Substitutions in a minibinder against a phage protein

The starting design is an 88-residue helical minibinder, modeled with its third and fourth helices lying against the target, a phage protein.

Target sequence: MNNTIENVKITKTFLGREDHGILTCYLTVEGYGFGVSIGGYCLDKYDEHKKKRVAFHKSFELIDRILEVAGANSWEELQGKYIRVKSNGFGGRVTKIGNLIKDDWLDFDTFFKEETDE

Starting binder sequence: PKKLNEKQKYEVLLKILLELKETGKYKGKSFEEQLKEAERIAREKYGVDDETVEFILEALLRATGGMPIPPEMLDAIIENIAKEIKRN

This is the structural model for those sequences.
């Protein structure tokens, strides 16, 4: 089954701390008759040597890619932008966001899996 | 027909979309009718080659998801194209 591509509007965003201080981001999008939240990914990581959560440089790169894909100059500009999204199967979770006019995609699953495998 | 670079192709596409917005001729049309009108304008008014027509139609398919263009989506598409032109 091929991924479903949909053109959606970003209606809400979050970048901040949730769940006992874990740095998180997500986008809420709306399309034709549906709305879904994308992300909820942990943007920091636990450092065993320091025994605390620390910044993860790849998460800054993620934010930069989200802005680039959406054509936004700041996180606050994301609300109201149109993007494309891909879901993994019919009615599945959104795994990719794409630019509205260019073939430029960010795959959230691949982005983080590659970094955790190092 | 004149061979265009990517920026010039976006400039032609922008002009076509601004004309459609001004005239309102996209309203009430199917996606296929909107694509045919965009192709007609590109070839007849701007004399572009087949490569540029293909670029324009692919960009429109991508931006609309194959759905007829509503007014607010047209504005968003125009904004994205204008931004891409300025990036260069």
């Amino acid at each position: 089954m091929n991924n479903t591509i949909e053109n959606v509007k970003i209606t809400k965003t979050f970048l901040g701390r949730e769940d006992h201080g874990i740095l998180t981001c997500y986008l809420t999008v709306e399309g034709y008759g549906f709305g879904v939240s994308i992300g909820g990914y942990c943007l920091d990581k636990y450092d065993e040597h320091k025994k605390k959560r620390v910044a993860f440089h790849k998460s800054f790169e993620l934010i930069d890619r989200i802005l680039e894909v959406a054509g936004a100059n700041s996180w606050e500009e994301l609300q109201g932008k149109y993007i494309r999204v891909k879901s993994n199967g019919f009615g599945g979770r959104v795994t990719k966001i794409g630019n509205l006019i260019k073939d430029d995609w960010l795959d959230f699953d691949t982005f983080f899996k590659e970094e955790t495998d190092e | 027909p004149k061979k265009l670079n990517e920026k010039q192709k976006y400039e032609v596409l922008l002009k076509i979309l601004l004309e459609l917005k001004e005239t309102g001729k996209y309203k009430g049309k199917s996606f296929e009718e909107q694509l045919k009108e965009a192709e007609r304008i590109a070839r007849e008014k701007y004399g572009v080659d087949d490569e540029t027509v293909e670029f324009i139609l692919e960009a429109l398919l991508r931006a609309t998801g194959g759905m007829p263009i509503p007014p607010e989506m047209l504005d968003a598409i125009i904004e994205n194209i204008a931004k891409e032109i300025k990036r260069n």

The binder's third helix meets the target's Asn7, Arg84 and the loop around Leu100, Ile101 and Lys102. Its fourth helix runs past the target's Tyr82, that same loop and Gly71, while the binder's Tyr10 reaches Ile101 from the first helix. All structures and effects on binding here are computed estimates, untested by experiment. Each candidate is made from the running best, initially the starting design, and compared with it.

The first candidate is R62W. The binder's Arg62 lies against the target's Arg84, Ile101 and Lys102, and hydrogen-bonds to Asn7 and the Ile101 backbone. For this variant, binding to the target probably deteriorates. The model finds no reliable pose. Tryptophan removes a positive charge from beside Arg84, but its rigid rings may fit poorly where a flexible chain lay.

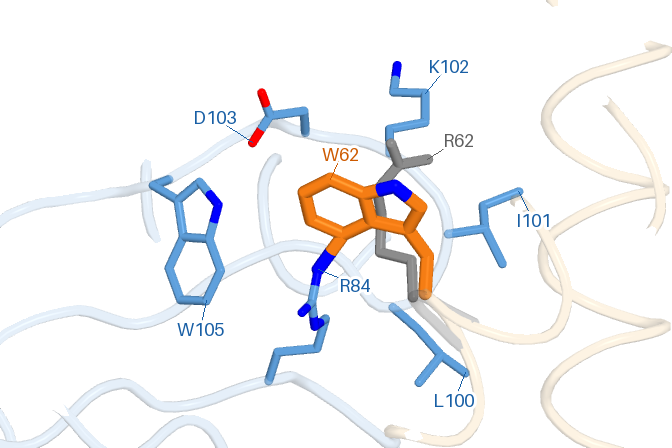
R62W near the target's Arg84, Ile101 and Lys102, with the old side chain gray, the new one orange and target residues blue. In every panel, a dashed line is a polar contact in that particular model; the discussion ignores those that don't recur across predictions.

Next come A63E and N80T together. The binder's Ala63 rests on the target's Leu100 and hydrogen-bonds through its backbone to Asn7 and Leu100, while Asn80 touches Leu100 and Ile101. Binding drops sharply, per the model, and the binder's placement becomes uncertain. A backbone held this close may leave no room for glutamate, although the threonine could also contribute.

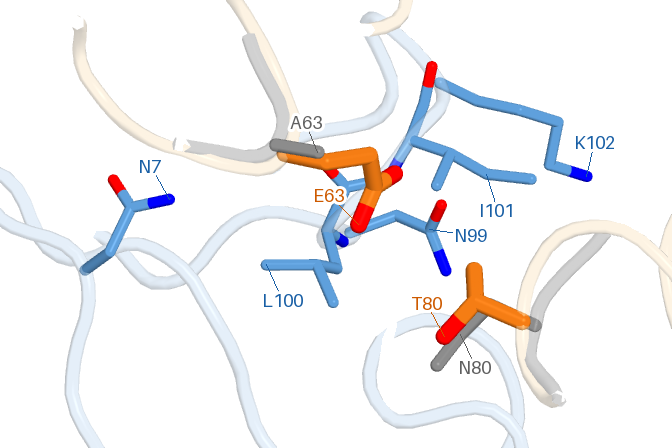
A63E and N80T overlaid on the earlier pose, near the target's Asn7, Leu100 and Ile101.

A63E is then paired with E84R, replacing a binder glutamate that forms a salt bridge with the target's Lys102. The interface is likely far worse than that of the running best. Again no dependable pose emerges. Suspicion falls on the recurring Glu63, but arginine would also turn an attraction to Lys102 into a repulsion.

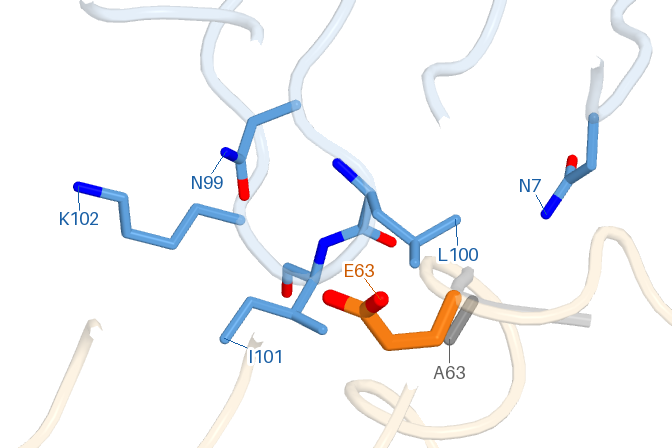
A63E overlaid on the earlier pose, beside the target's Asn7, Leu100 and Lys102.

A59S and M67E alter the binder's Ala59, which grazes the target's Ile101, and Met67, a loop residue resting on the target's Tyr32. Binding probably persists about unchanged. Neither new residue keeps a steady contact, suggesting that these peripheral touches contribute little. The starting design remains the running best.

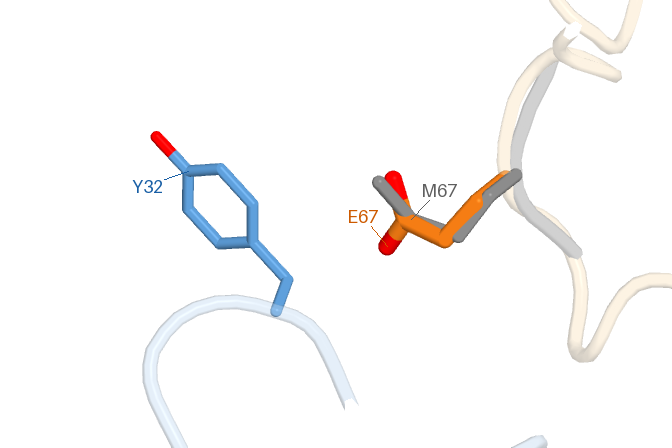
M67E beside the target's Tyr32.

A63K puts lysine at the binder position facing the target's Leu100, and A76G removes a methyl group that sits on the target's Tyr82. The model predicts a steep fall in binding. It cannot place this binder with confidence. Since both charges at position 63 accompany large losses, size is a plausible culprit, though glycine may also loosen the fourth helix.

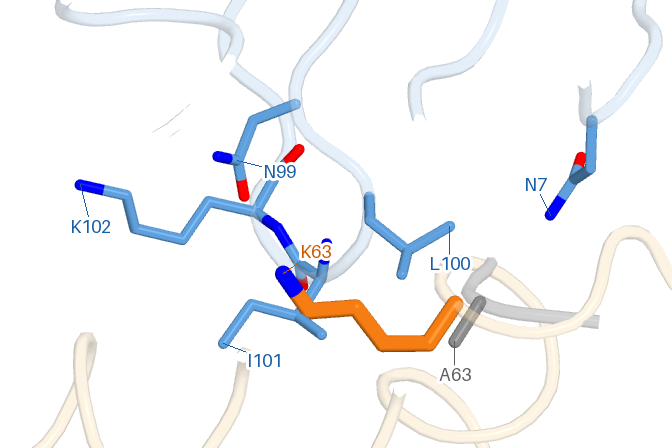
A63K overlaid on the earlier pose, near the target's Asn7 and Leu100.

R62Y and N80F introduce aromatic rings at two binder positions flanking the target's Ile101. The interface is likely worse than the running best's. Tyr62 keeps the arginine's packing partners but lacks its hydrogen bond to the Ile101 backbone. Phe80 adds contact with the target's Ala70, while the binder's Lys83 stops packing on Gly71. The added nonpolar surface apparently fails to offset what is lost.

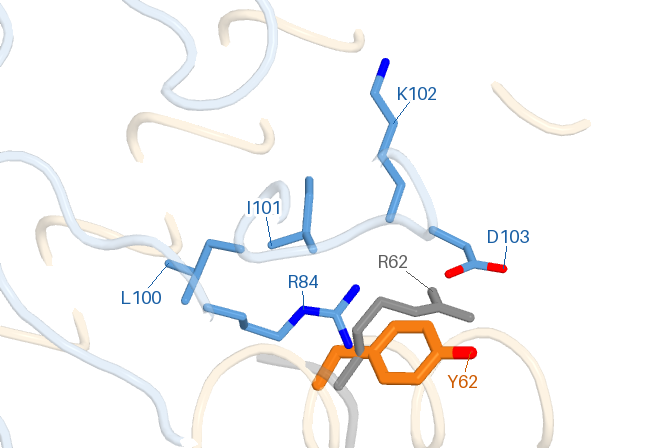
R62Y among the target's Arg84, Ile101 and Lys102.

E72I and M73I both concern the target's Tyr82, which the binder's Glu72 only brushes and Met73 leans on. For this pair, binding probably weakens. The isoleucines make much the same contacts as their predecessors, so the contacts do not explain the decline.

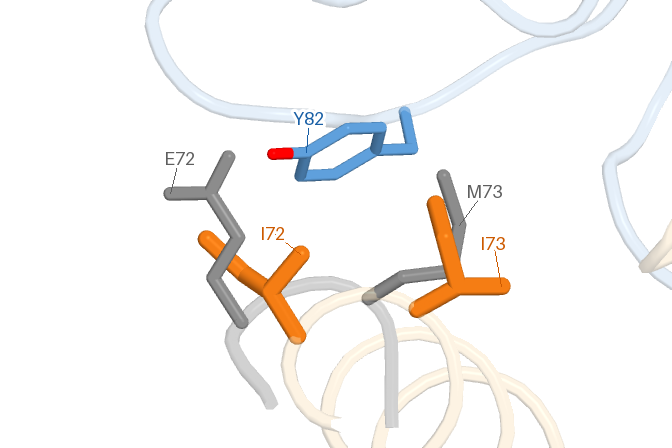
E72I and M73I next to the target's Tyr82.

N80Q lengthens the binder's amide side chain over the target's Leu100 and Ile101, and A82K changes a residue with no lasting target contact. Binding rises, per the model. Gln80 keeps the packing and adds hydrogen bonds to the target's Asn99 and the Ala70 backbone, although the binder's Ile81 stops packing on Ile101. Lys82 makes no steady contact, so glutamine's extra reach is the likelier cause, though it is not tested alone. Both substitutions enter the running best.

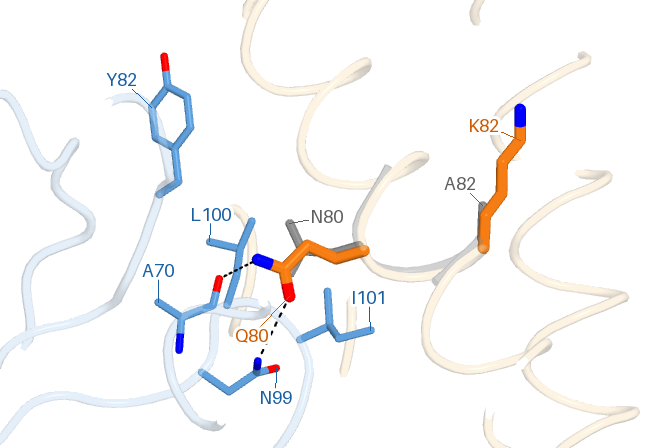
N80Q and A82K, with the target's Ala70, Asn99, Leu100 and Ile101.

Q80I exchanges that hydrogen-bonding glutamine for a branched hydrocarbon. The interface is likely much poorer than that of the running best. Ile80 still packs on the target's Leu100 and Ile101, but cannot hydrogen-bond to Ala70 or Asn99. This single substitution suggests that the site rewards a polar tip as well as packing.

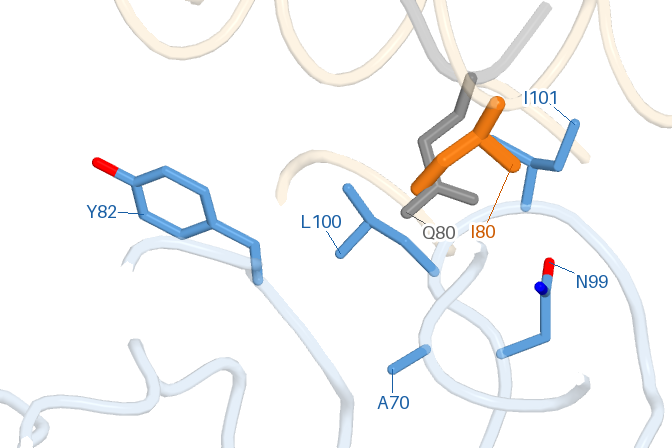
Q80I near the target's Ala70, Asn99, Leu100 and Ile101.

I77F enlarges a binder residue that only skims the target's Leu100 and Ile101. For the I77F variant, binding probably deteriorates. The ring packs on both residues, and the binder's Ile81 regains contact with Ile101, yet neither gain accounts for the result. One possibility is that the ring strains the surrounding fit.

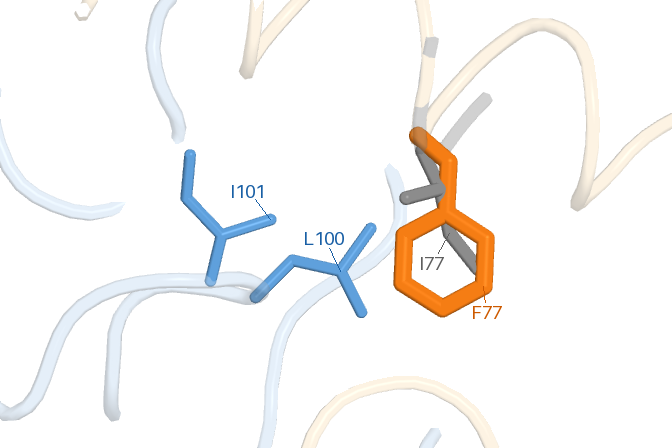
I77F beside the target's Leu100 and Ile101.

A59E places a charge where the binder's alanine grazes the target's Ile101, and R87I removes a positive charge near the target's Lys102. Modeled binding drops heavily, and no trustworthy pose remains. Glutamate may suit the nonpolar Ile101 poorly, or Arg87 may matter despite its like-charged neighbor; the pairing cannot separate these.

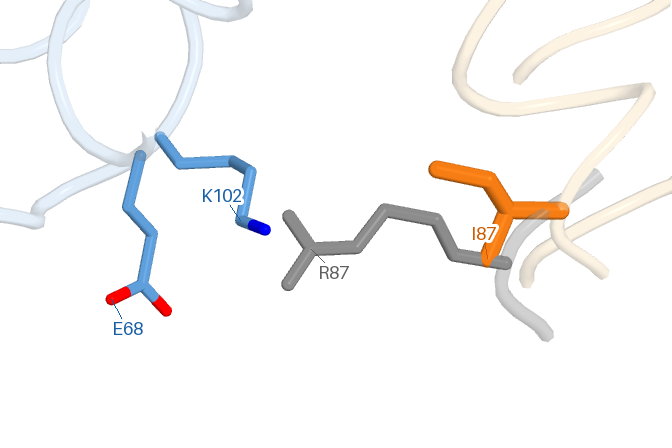
R87I with the target's Glu68 and Lys102.

A63Q and E84Y replace the binder's alanine on the target's Leu100 and its salt-bridge partner for Lys102. The interface is likely far worse than the running best's, with the pose unresolved. Glutamine is neutral, which again suggests crowding at position 63, but losing the salt bridge could matter too.

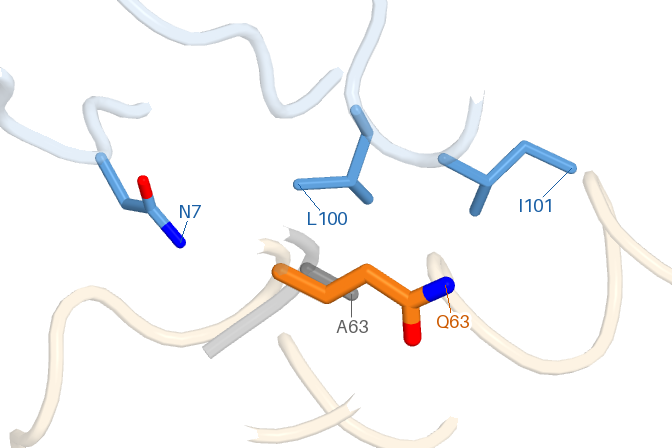
A63Q near the target's Asn7, Leu100 and Ile101.

A59G trims the binder's alanine near the target's Ile101, while R62D reverses the charge of the arginine now lying against the target's Arg84, Lys102 and Asp103. Binding probably deteriorates greatly, and the model settles on no clear pose. Aspartate might attract Arg84, but it is short and could repel Asp103. Glycine may also destabilize the helix.

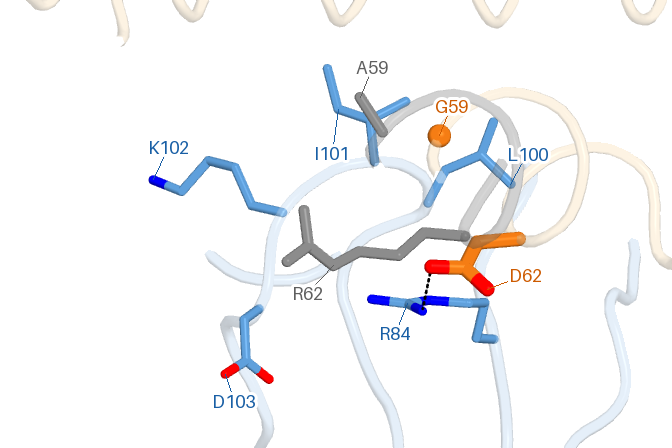
R62D and A59G, with the target's Arg84, Ile101, Lys102 and Asp103.

R62L changes the same binder arginine on its own, this time to a nonpolar residue. Binding falls sharply, per the model. Leu62 touches only the target's Arg84, without the hydrogen bonds or the packing on Lys102 and Asp103. Arginine's length and polar end appear to be worth the nearby like charge.

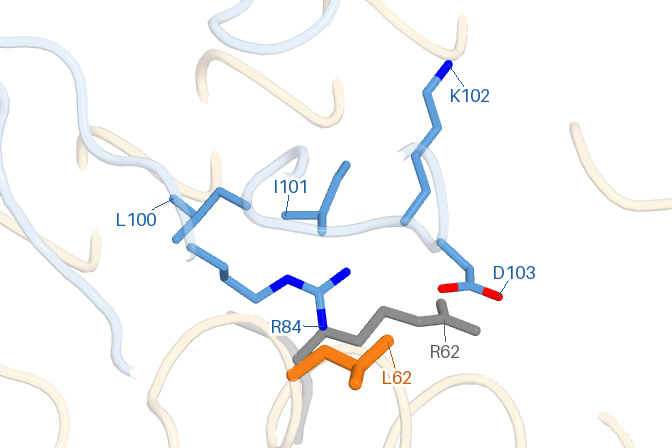
R62L among the target's Arg84, Ile101, Lys102 and Asp103.

K83Y replaces a binder lysine that hydrogen-bonds to the target's Gly71 backbone and sits close to the target's Lys81. The interface is likely better than that of the running best. Tyr83 gives up the hydrogen bond and packs on Gly71. Glycine leaves the backbone exposed for a flat ring to cover, and removing the repulsion from Lys81 may also help. K83Y is carried forward.

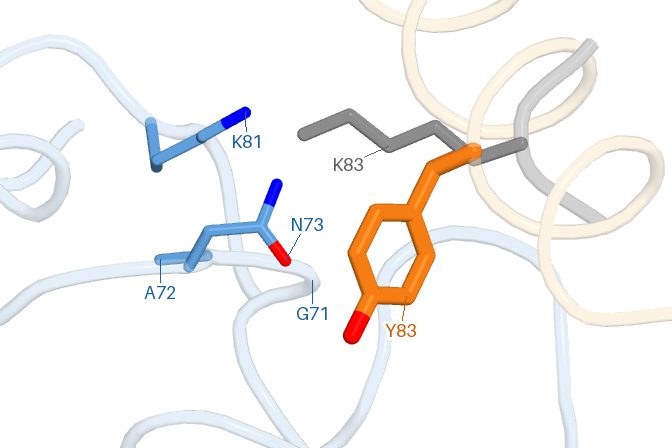
K83Y beside the target's Gly71 and Lys81.

A63G removes the binder's methyl group from the target's Leu100, and E72K reverses a charge on the fringe of the target's Tyr82. Binding probably stays about the same. Gly63 loses the packing but keeps its backbone hydrogen bonds to Asn7 and Leu100, Lys72 remains marginal, and the binder's Ile77 settles onto Ile101. Close backbone approach thus seems more important than the methyl. The running best is unchanged.

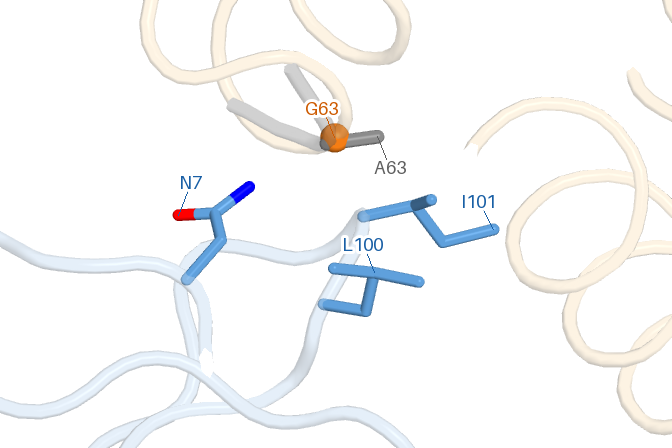
A63G near the target's Asn7, Leu100 and Ile101.

R62H and E84D shorten two binder residues that touch the target's Lys102. Predicted binding drops steeply. His62 retains the hydrogen bonds to Asn7 and Ile101, and Asp84 retains the salt bridge. However, His62 no longer packs on Lys102, and the binder's Gln80 loses its Ala70 hydrogen bond and Leu100 contact. Shorter side chains may preserve their own bonds at the cost of shifting the fit elsewhere.

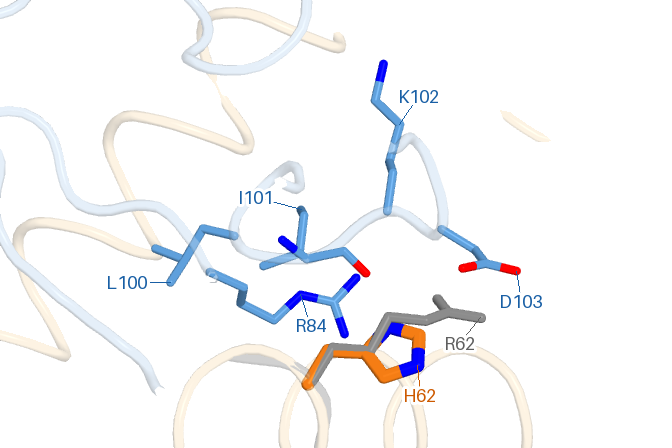
R62H with the target's Arg84, Ile101, Lys102 and Asp103.

M73I and Y83W change the binder's methionine, now on the target's Tyr82 and Leu100, and its tyrosine on Gly71. The interface is likely better than the running best's. Trp83 covers the target's Glu68 and Gly71 and hydrogen-bonds to the target's Asn73 and the Gly71 backbone. Ile73 keeps only Tyr82, the binder's Ile77 packs on Ile101, and Arg62 loses its bond to Asn7. The larger ring with its hydrogen-bond donor plausibly drives the gain, though the pair is not separated. Both substitutions are kept.

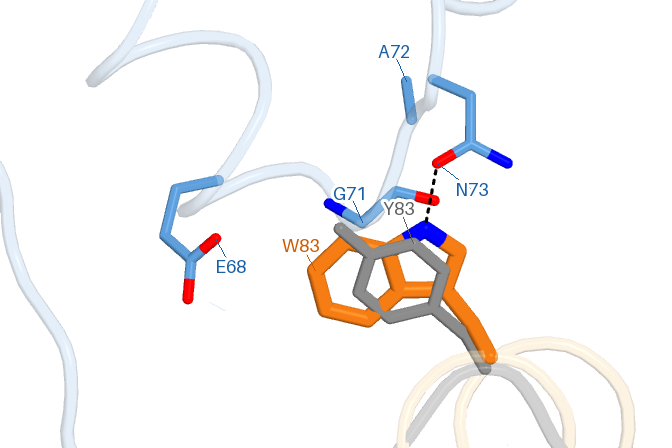
Y83W beside the target's Glu68, Gly71 and Asn73.

That candidate is the best overall, differing from the start by M73I, N80Q, A82K and K83W. It is predicted to bind far better than the starting design, with a confidently modeled interface.

Final binder sequence: PKKLNEKQKYEVLLKILLELKETGKYKGKSFEEQLKEAERIAREKYGVDDETVEFILEALLRATGGMPIPPEILDAIIEQIKWEIKRN

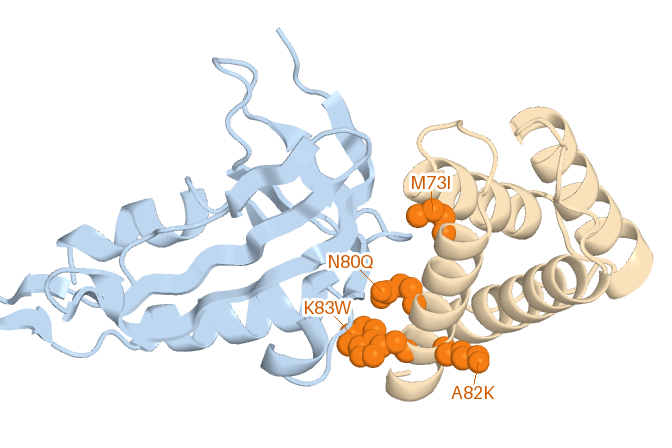
The final complex, with the target pale blue, the binder pale orange and side chains that differ from the start as orange spheres.

For this target, the predictions favor a binder that closely surrounds the loop from Leu100 to Asp103. Binder position 62 prefers arginine, which spans that loop and the target's Arg84. Position 63 seems to need alanine or glycine, letting the backbone bond to Asn7 and Leu100. Position 80 favors glutamine, though its hydrogen bonds to Ala70 and Asn99 are absent from the final model, leaving that explanation tentative. Position 83 favors an aromatic ring over Gly71, with tryptophan in the best design.

Around this core, the binder's Tyr10 and Ile77 pack on the target's Ile101, and Ile73 and Ala76 on its Tyr82. The binder's Glu84 and Arg87 form salt bridges with Lys102 and Glu68 respectively and seem worth keeping, although neither is changed alone. The predictions argue against replacing Arg62, enlarging position 63, making position 80 purely nonpolar or putting phenylalanine at 77. Added packing is not enough by itself: the favored side chains fit the available space and suit the target's nearby polar groups.